# Side-chain edits in a nanobody designed against prefoldin subunit 1

The target was prefoldin subunit 1 from Arthrodermataceae: MSIPNEALQKLVQEIESQAVAAQQQINVVRTQITTKQREMRLLELTSGEIGQVPNGTNVYEGVGKMFVATPIDRVNTRLSKETKELKTEVATLEKRLHYLETTHKNSREHIEQMLRSGGRS

The starting binder was a nanobody of 117 residues: EVQLVESGGGLVQPGRSLTLSCAASGSTSSFYNDGWYRQAPGKQRELVAAIISFDTNYADSVKGRFTISRDNAKNSIYLQMNSLRPEDTALYYCARQGLFEPDPKYWGQGTQVTVSS

The two are predicted to dock like this:
Amino acid sequence: MSIPNEALQKLVQEIESQAVAAQQQINVVRTQITTKQREMRLLELTSGEIGQVPNGTNVYEGVGKMFVATPIDRVNTRLSKETKELKTEVATLEKRLHYLETTHKNSREHIEQMLRSGGRS
Amino acid sequence: EVQLVESGGGLVQPGRSLTLSCAASGSTSSFYNDGWYRQAPGKQRELVAAIISFDTNYADSVKGRFTISRDNAKNSIYLQMNSLRPEDTALYYCARQGLFEPDPKYWGQGTQVTVSS
């Protein structure tokens, strides 16, 4: 059964709207992943620097307009926690990115198939 | 706009089967993720089964007993519920979500399923 001309126009509009949404979401998620990966690299470098400091040494952290001496063990614990949280967030975002990219590619193939068959269901 | 109407709920005995239907209107199902959700009294609404992209997804509590399917020609979504248990008692909702949206946009009114002796 063929699709009436008005129904086809509505379908094409919906397809175009979803394609724009897909690309926007892919771009947003890619940026989020890149940003969090950069944050993780900074934490890794900081952990490497602190790992060379003798136990019992305090390091200075910025707190408002001041620097506060903080035990290195407390800093290491915070860095480890922040890194673990970022890893979890990146893993979640990577799963979403895979879904978005796969679904975008597959939806394009389905649209092509539908249009070739003249709107047959 | 998409409209969803559920049907097929009712009172059934434990161990029996029931099929829920959801009639959709407005847009073709090929461009949506569709799912069934349920809410028992005093609990949060939870996902039961969904067609996400080209796969199906099920809550752990219903795997092997429930099957979601979709008929694109009829623009209808189905939930086959086998081996029903009293804990399956809930108001069941059909929901439709854009392929690239994080949450369902359209919801039905719900159909009550009660599993009791």

The site lay on two helical stretches of the target, roughly Leu11 to Ala22 and Lys95 to Gly118. All three of the nanobody's binding loops met it. In the starting model, Phe31 of CDR1 lay against target Leu11, Ile15 and Ile111, Ile52 of CDR2 against target Tyr99, and Phe100 of CDR3 across both helices. Residues are numbered sequentially along each chain, without an antibody numbering scheme.

Every structure and every change in binding described here was estimated by computation, and none was measured. Each round began from the working design, meaning the best variant up to that point.

1. With the starting design as the baseline, editing serine 30 to leucine and phenylalanine 100 to leucine lowered predicted affinity. Binder Ser30 had only grazed target Met114, whereas Phe100 had packed against target Gln18, Ala22, Leu100, Thr103 and His104. Losing the ring seemed the likelier cost, but the edits were not separated and the variant could not be placed reliably.

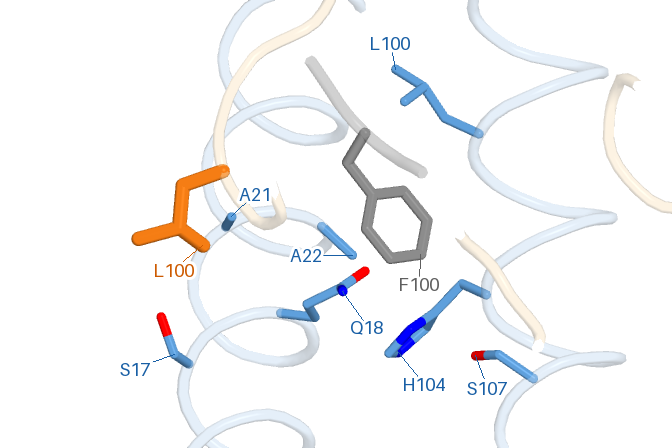
Phenylalanine 100 to leucine, overlaid on the earlier pose, with the old side chain gray, the new one orange, and target residues including Gln18, Ala22 and His104 blue. Here and below, any dashes link polar atoms that lie close in one sampled model; some don't hold up in repeat predictions, and the text doesn't count them.

2. Changing isoleucine 52 to histidine was unfavorable for predicted binding. The isoleucine had rested on target Tyr99, and a more polar side chain may have suited that ring less well, although no dependable pose was available to show it.

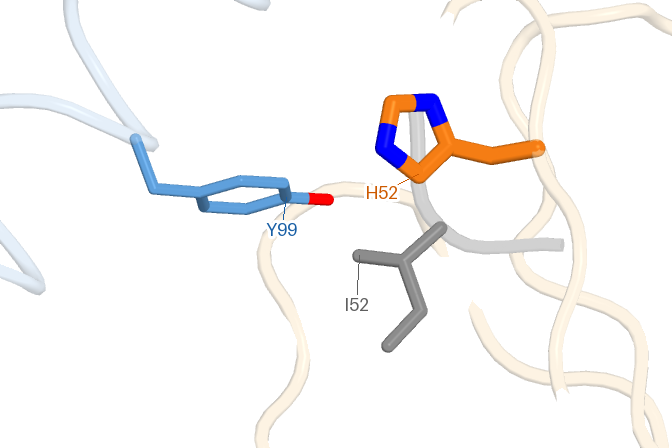
Isoleucine 52 to histidine, overlaid on the earlier pose beside target Tyr99.

3. The effect of tyrosine 32 to serine with phenylalanine 100 to valine was to reduce modelled binding. Binder Tyr32 had scarcely reached target Glu14, so suspicion again fell on position 100, where valine was probably too short to span the helices. The variant's placement was uncertain, and the starting design stayed.

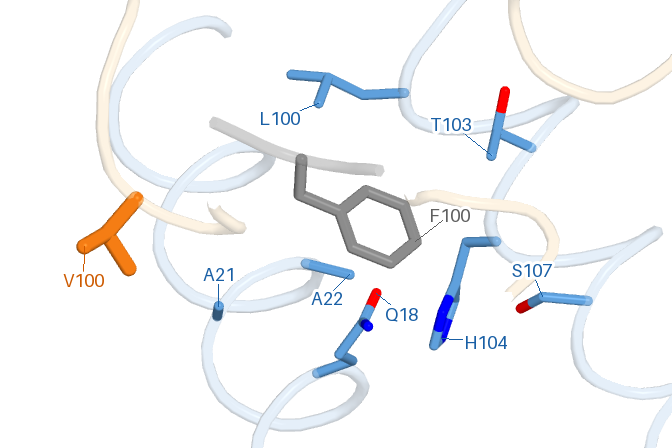
Phenylalanine 100 to valine, overlaid on the earlier pose near target Gln18, Ala22 and Thr103.

4. With serine 30 to tyrosine and serine 53 to phenylalanine, predicted binding improved. Both serines had made only marginal contact. Binder Tyr30 packed against target Met114 and Gly119, hydrogen-bonded to the target backbone at Gly119 and Arg120, and used its own backbone to bond with target His110. Binder Phe53 covered target Thr103, Asn106, Ser107 and His110. The pose shifted, and binder Gln97 gained a hydrogen bond to target Tyr99. The rings plausibly filled unused space, though neither could be credited alone. Both entered the working design.

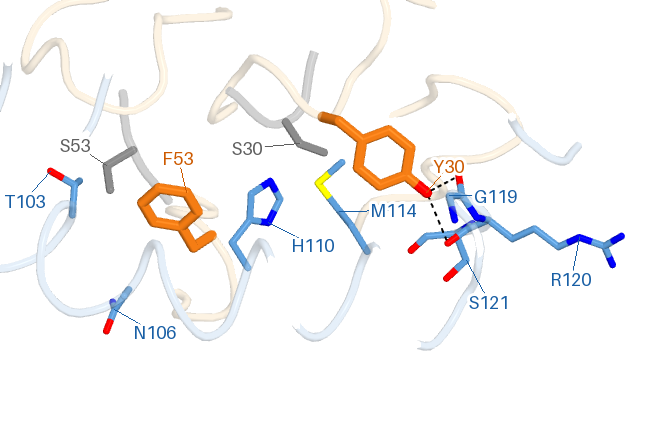
Serine 30 to tyrosine and serine 53 to phenylalanine, with target Thr103, Asn106, His110 and Met114.

5. Relative to the new working design, phenylalanine 53 to alanine with glutamate 101 to glutamine sharply lowered computed affinity. No reliable pose emerged. Binder Glu101 had bonded to target Tyr99 through its backbone, which glutamine could also supply, so stripping the ring from the target helix around Asn106 was the more probable cause.

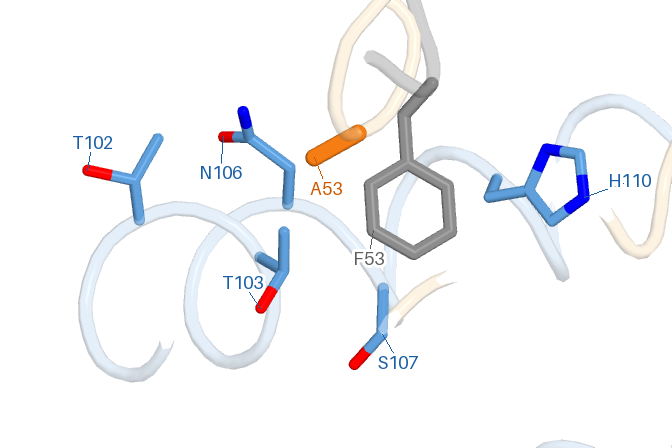
Phenylalanine 53 to alanine, overlaid on the earlier pose near target Thr103, Asn106 and His110.

6. Editing phenylalanine 31 to leucine and proline 102 to aspartate was favorable for modelled binding. Binder Leu31 kept the ring's contacts with target Leu11, Glu14 and Ile15, and neighboring Tyr30 now reached that same Leu11. Binder Asp102 stayed against target Tyr99 and formed a salt bridge with target Arg96, where proline had simply packed. Either a better fit or the charge pair might have helped, and both edits were carried forward.

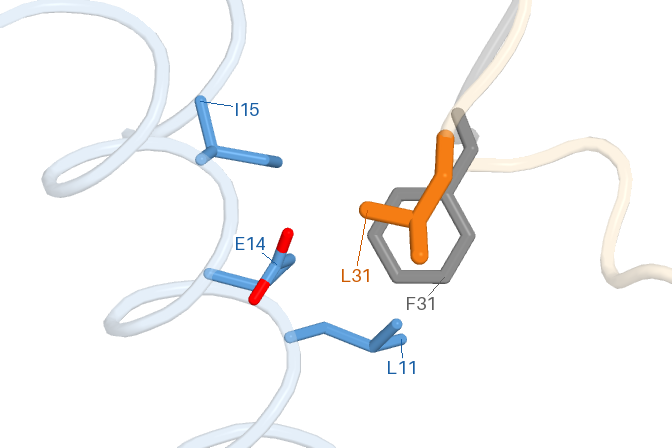
Phenylalanine 31 to leucine, with target Leu11, Glu14 and Ile15.

7. What leucine 99 to phenylalanine did was greatly reduce predicted binding. Binder Leu99 had packed against target Ile15 while its backbone bonded to target Tyr99. A rigid ring may not have fitted that arrangement, but the new contacts could not be established.

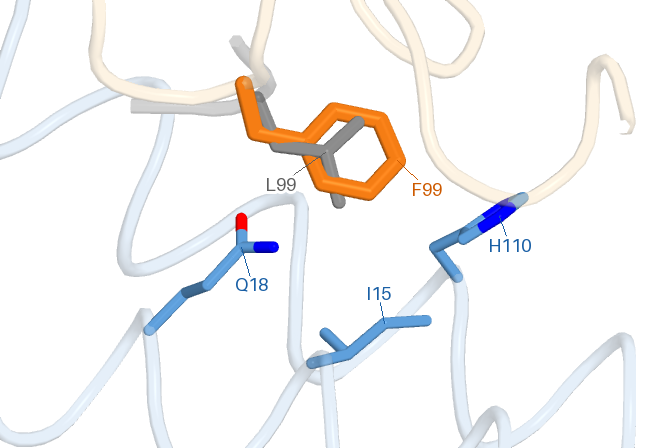
Leucine 99 to phenylalanine, with target Ile15, Gln18 and His110.

8. With phenylalanine 53 to serine and glutamate 101 to methionine, computed binding suffered badly. The complex could not be modelled with confidence. As in round 5, a small residue presumably left target Thr103, Asn106, Ser107 and His110 uncovered, although a cost from replacing binder Glu101 could not be excluded.

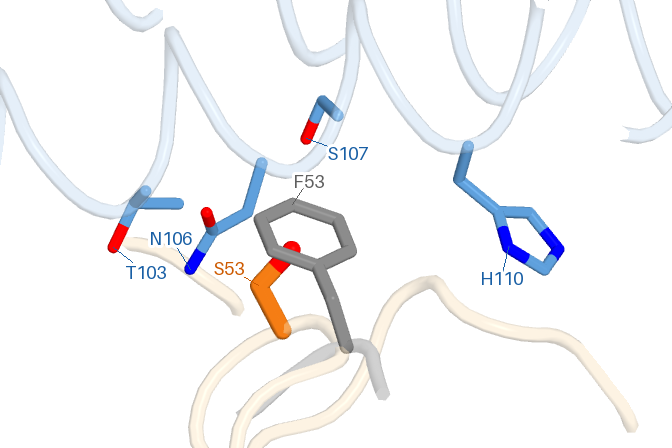
Phenylalanine 53 to serine, with target Thr103, Asn106, Ser107 and His110.

9. Against the working design, phenylalanine 53 to tyrosine lowered predicted affinity steeply. The tyrosine retained most of the packing and added hydrogen bonds to target His110 and the target backbone at Asn106 and Ser107. However, the pose shifted: binder Tyr30 left target Ile3 and Leu11, and binder Gln97 lost its bond to target Tyr99. Accommodating one hydroxyl apparently cost more than the new contacts returned.

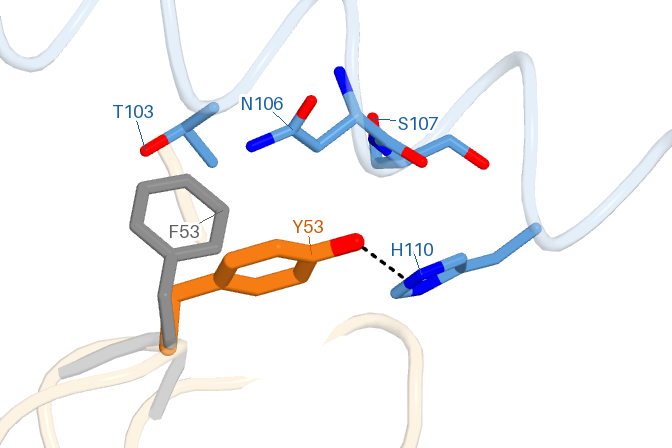
Phenylalanine 53 to tyrosine near target Asn106, Ser107 and His110, with the old binder overlaid on the new pose.

10. Combining isoleucine 52 to tyrosine with glycine 98 to glutamine was highly unfavorable for modelled binding. Binder Ile52 had packed against target Tyr99, and Gly98 had brushed it. Enlarging both may have crowded that ring, or the loop may have needed glycine's flexibility, but there was no trustworthy pose to decide the matter.

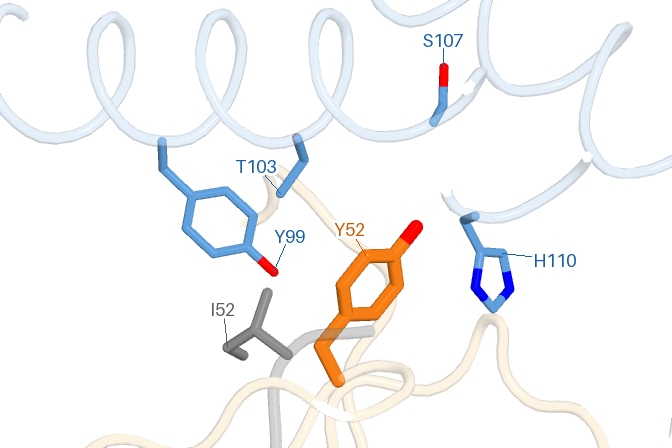
Isoleucine 52 to tyrosine, overlaid on the earlier pose near target Tyr99 and Thr103.

11. Together, isoleucine 52 to phenylalanine and leucine 99 to tyrosine reduced predicted binding severely. Both original residues had engaged target Tyr99, by packing and by a backbone hydrogen bond respectively. The variant found no convincing pose, consistent with rings fitting poorly at these aliphatic positions.

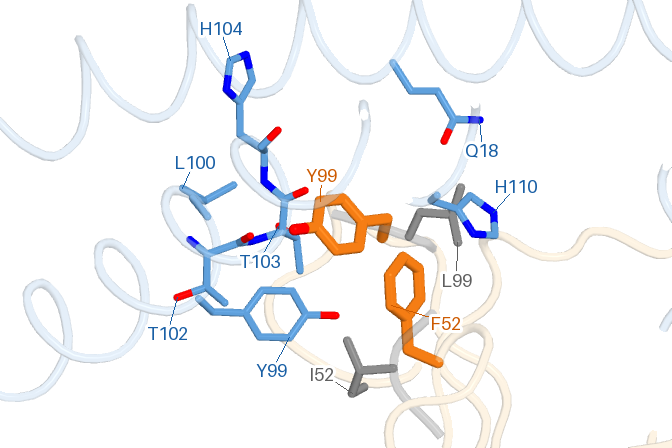
Leucine 99 to tyrosine and isoleucine 52 to phenylalanine, overlaid on the earlier pose near target Tyr99, Thr103 and His110.

12. In the case of phenylalanine 54 to leucine with phenylalanine 100 to tryptophan, computed binding suffered heavily. Binder Leu54 kept target Gln113 but exchanged His110 for Glu109. Binder Trp100 added packing against target Ile15 and Leu100 and a hydrogen bond to Thr103, while losing His104. The lost histidine contacts may have mattered, though the blame could not be divided.

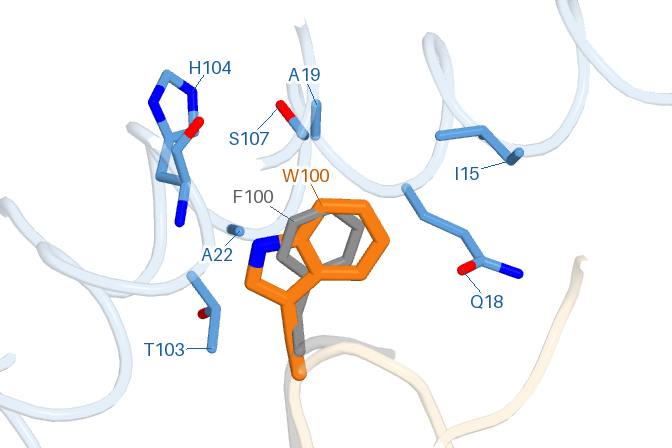
Phenylalanine 100 to tryptophan, with target Ile15, Gln18, Thr103 and His104.

13. With the working design as the baseline, tyrosine 30 to serine and glutamate 101 to leucine greatly lowered expected affinity. Binder Tyr30 had lain against target Ile3, Leu11 and Met114, a hydrophobic group that serine could hardly cover. Without a reliable pose, that loss could not be distinguished from a disturbance of the backbone bond between binder residue 101 and target Tyr99.

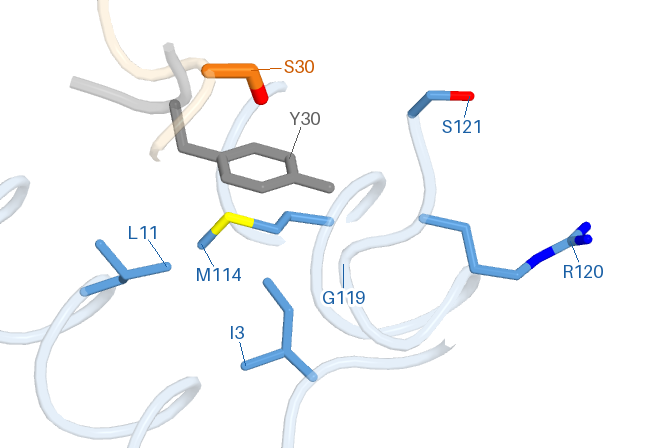
Tyrosine 30 to serine, overlaid on the earlier pose near target Ile3, Leu11 and Met114.

14. Changing aspartate 102 to valine was favorable for predicted binding. The salt bridge to target Arg96 disappeared, and valine packed against both that arginine and target Tyr99. Arginine has a long nonpolar stem, and covering it may have been worth more than a charge pair that had to compete with water. Val102 joined the working design.

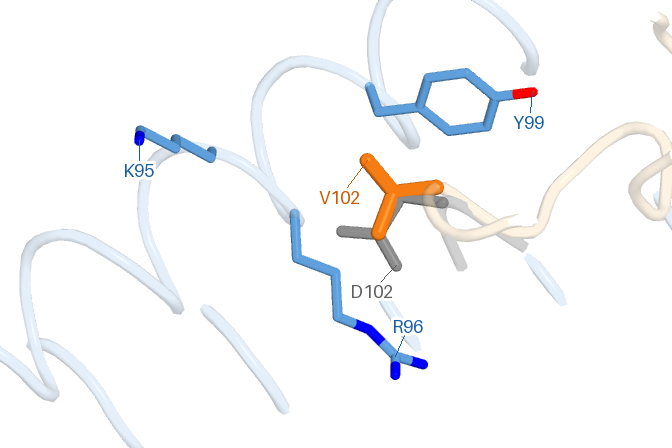
Aspartate 102 to valine, with target Lys95, Arg96 and Tyr99.

15. What aspartate 55 to isoleucine and phenylalanine 100 to leucine did was cut modelled binding sharply. Binder Asp55 had only skimmed target Asn106, while Phe100 had contacted target Gln18, Ala19 and Ala22 on one helix and Thr103, His104 and Ser107 on the other. The new pose was unresolved, but weakening this bridge was the simplest explanation.

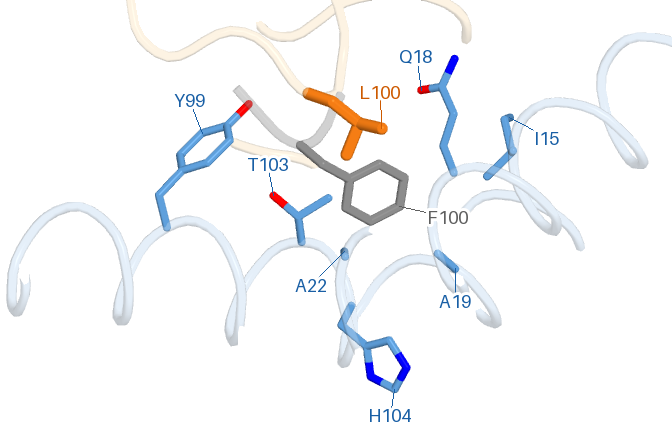
Phenylalanine 100 to leucine, with target Gln18, Ala19, Ala22 and His104.

16. With tyrosine 30 to serine and glutamine 97 to leucine, predicted binding suffered greatly. Binder residue 30 lost its hold on target His110 and Met114 and merely grazed Leu11. Binder Leu97 packed against target Tyr99 in place of the glutamine's hydrogen bond. Despite gains around target Thr103, binder Leu31 also lost target Glu14 and Ile15, suggesting a wider loosening of CDR1.

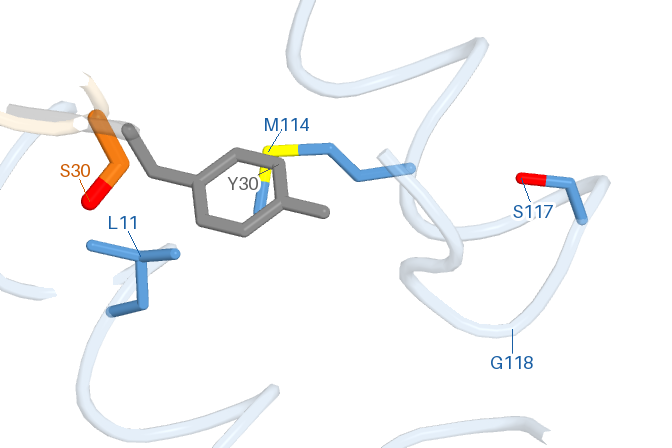
Tyrosine 30 to serine, with target Leu11 and Met114.

17. Compared with the working design, leucine 31 to isoleucine lowered computed affinity by a wide margin. Leucine had packed against target Leu11, Glu14 and Ile15, whereas its isomer hardly reached them. Shape was probably responsible, since isoleucine is similarly hydrophobic but branches closer to the backbone.

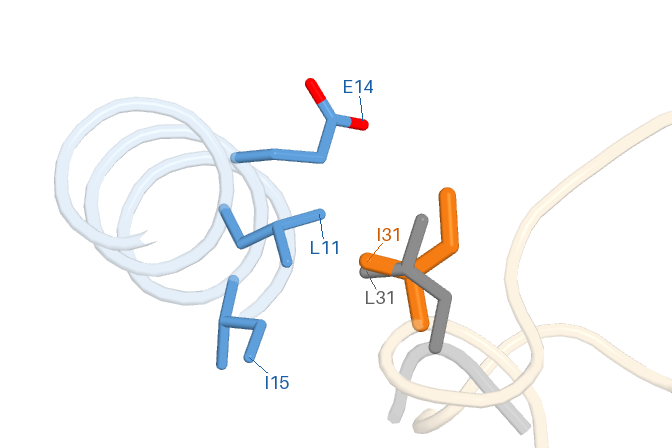
Leucine 31 to isoleucine, with target Leu11, Glu14 and Ile15.

18. Pairing isoleucine 52 to leucine with leucine 99 to tyrosine was strongly unfavorable for predicted binding. Binder Leu52 made no lasting contact, where isoleucine had met target Tyr99. The binder's new tyrosine left target Ile15 for Thr103 and Ser107 and hydrogen-bonded to His110. The pose shifted, parting binder Tyr30 from target His110 and Met114 and breaking the bond from binder Asn33 to target Tyr99. These losses seemingly outweighed the gains.

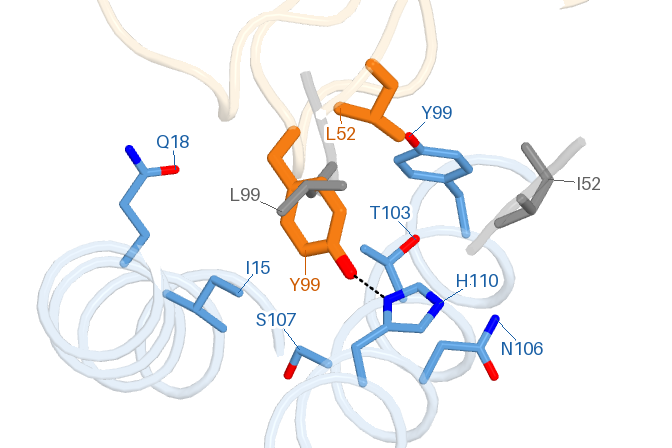
Leucine 99 to tyrosine and isoleucine 52 to leucine, with target Ile15, Tyr99, Thr103 and His110.

19. The effect of leucine 99 to aspartate with glutamate 101 to leucine was a large reduction in modelled binding. Both original residues had bonded to target Tyr99 through their backbones, and binder Leu99 had also packed against target Ile15 and His110. Burying a charge there would probably have been costly, although no credible pose was obtained.

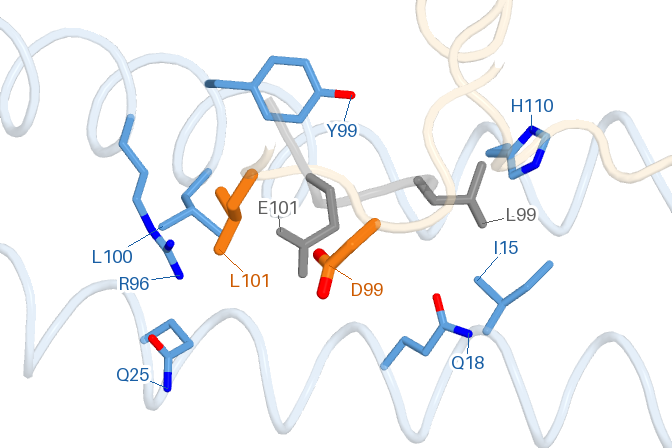
Leucine 99 to aspartate and glutamate 101 to leucine, overlaid on the earlier pose near target Ile15, Tyr99 and His110.

The best design overall was the one from round 14: EVQLVESGGGLVQPGRSLTLSCAASGSTSYLYNDGWYRQAPGKQRELVAAIIFFDTNYADSVKGRFTISRDNAKNSIYLQMNSLRPEDTALYYCARQGLFEVDPKYWGQGTQVTVSS

It differed from the start by Tyr30, Leu31, Phe53 and Val102. It was predicted to bind far better than the starting design, and its interface was modelled with moderate confidence.

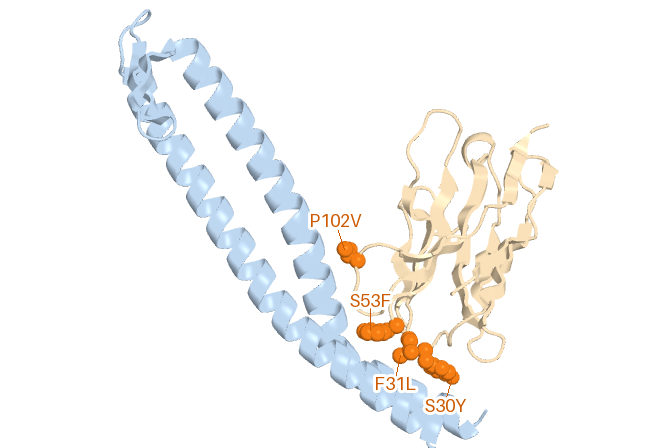
The whole final complex, with the target pale blue, the binder pale orange, and side chains that differ from the start as orange spheres.

Against this target, the predictions favored closely fitted, mostly hydrophobic side chains spread over both helices. Binder Phe100 bridged the two, Phe53 covered the target surface from Thr103 to His110, and Phe54 extended that cover to Gln113. In CDR1, Tyr30 met target Met114, and Leu31 met target Leu11 and Ile15. Target Tyr99 drew packing from binder Ile52 and Val102, and hydrogen bonds from binder Asn33, Gln97 and the backbones of Leu99 and Glu101.

The clearest preferences came from single edits to the binder, where the predictions favored leucine over isoleucine at 31, isoleucine over histidine at 52, phenylalanine over tyrosine at 53, leucine over phenylalanine at 99, and valine over aspartate at 102. Support for Tyr30 and Phe100 was consistent but came only from paired edits. The predictions argued against shrinking the aromatic residues at 30, 53 and 100, against rings at 52 or 99, and against pursuing extra hydrogen bonds or salt bridges at the expense of fit.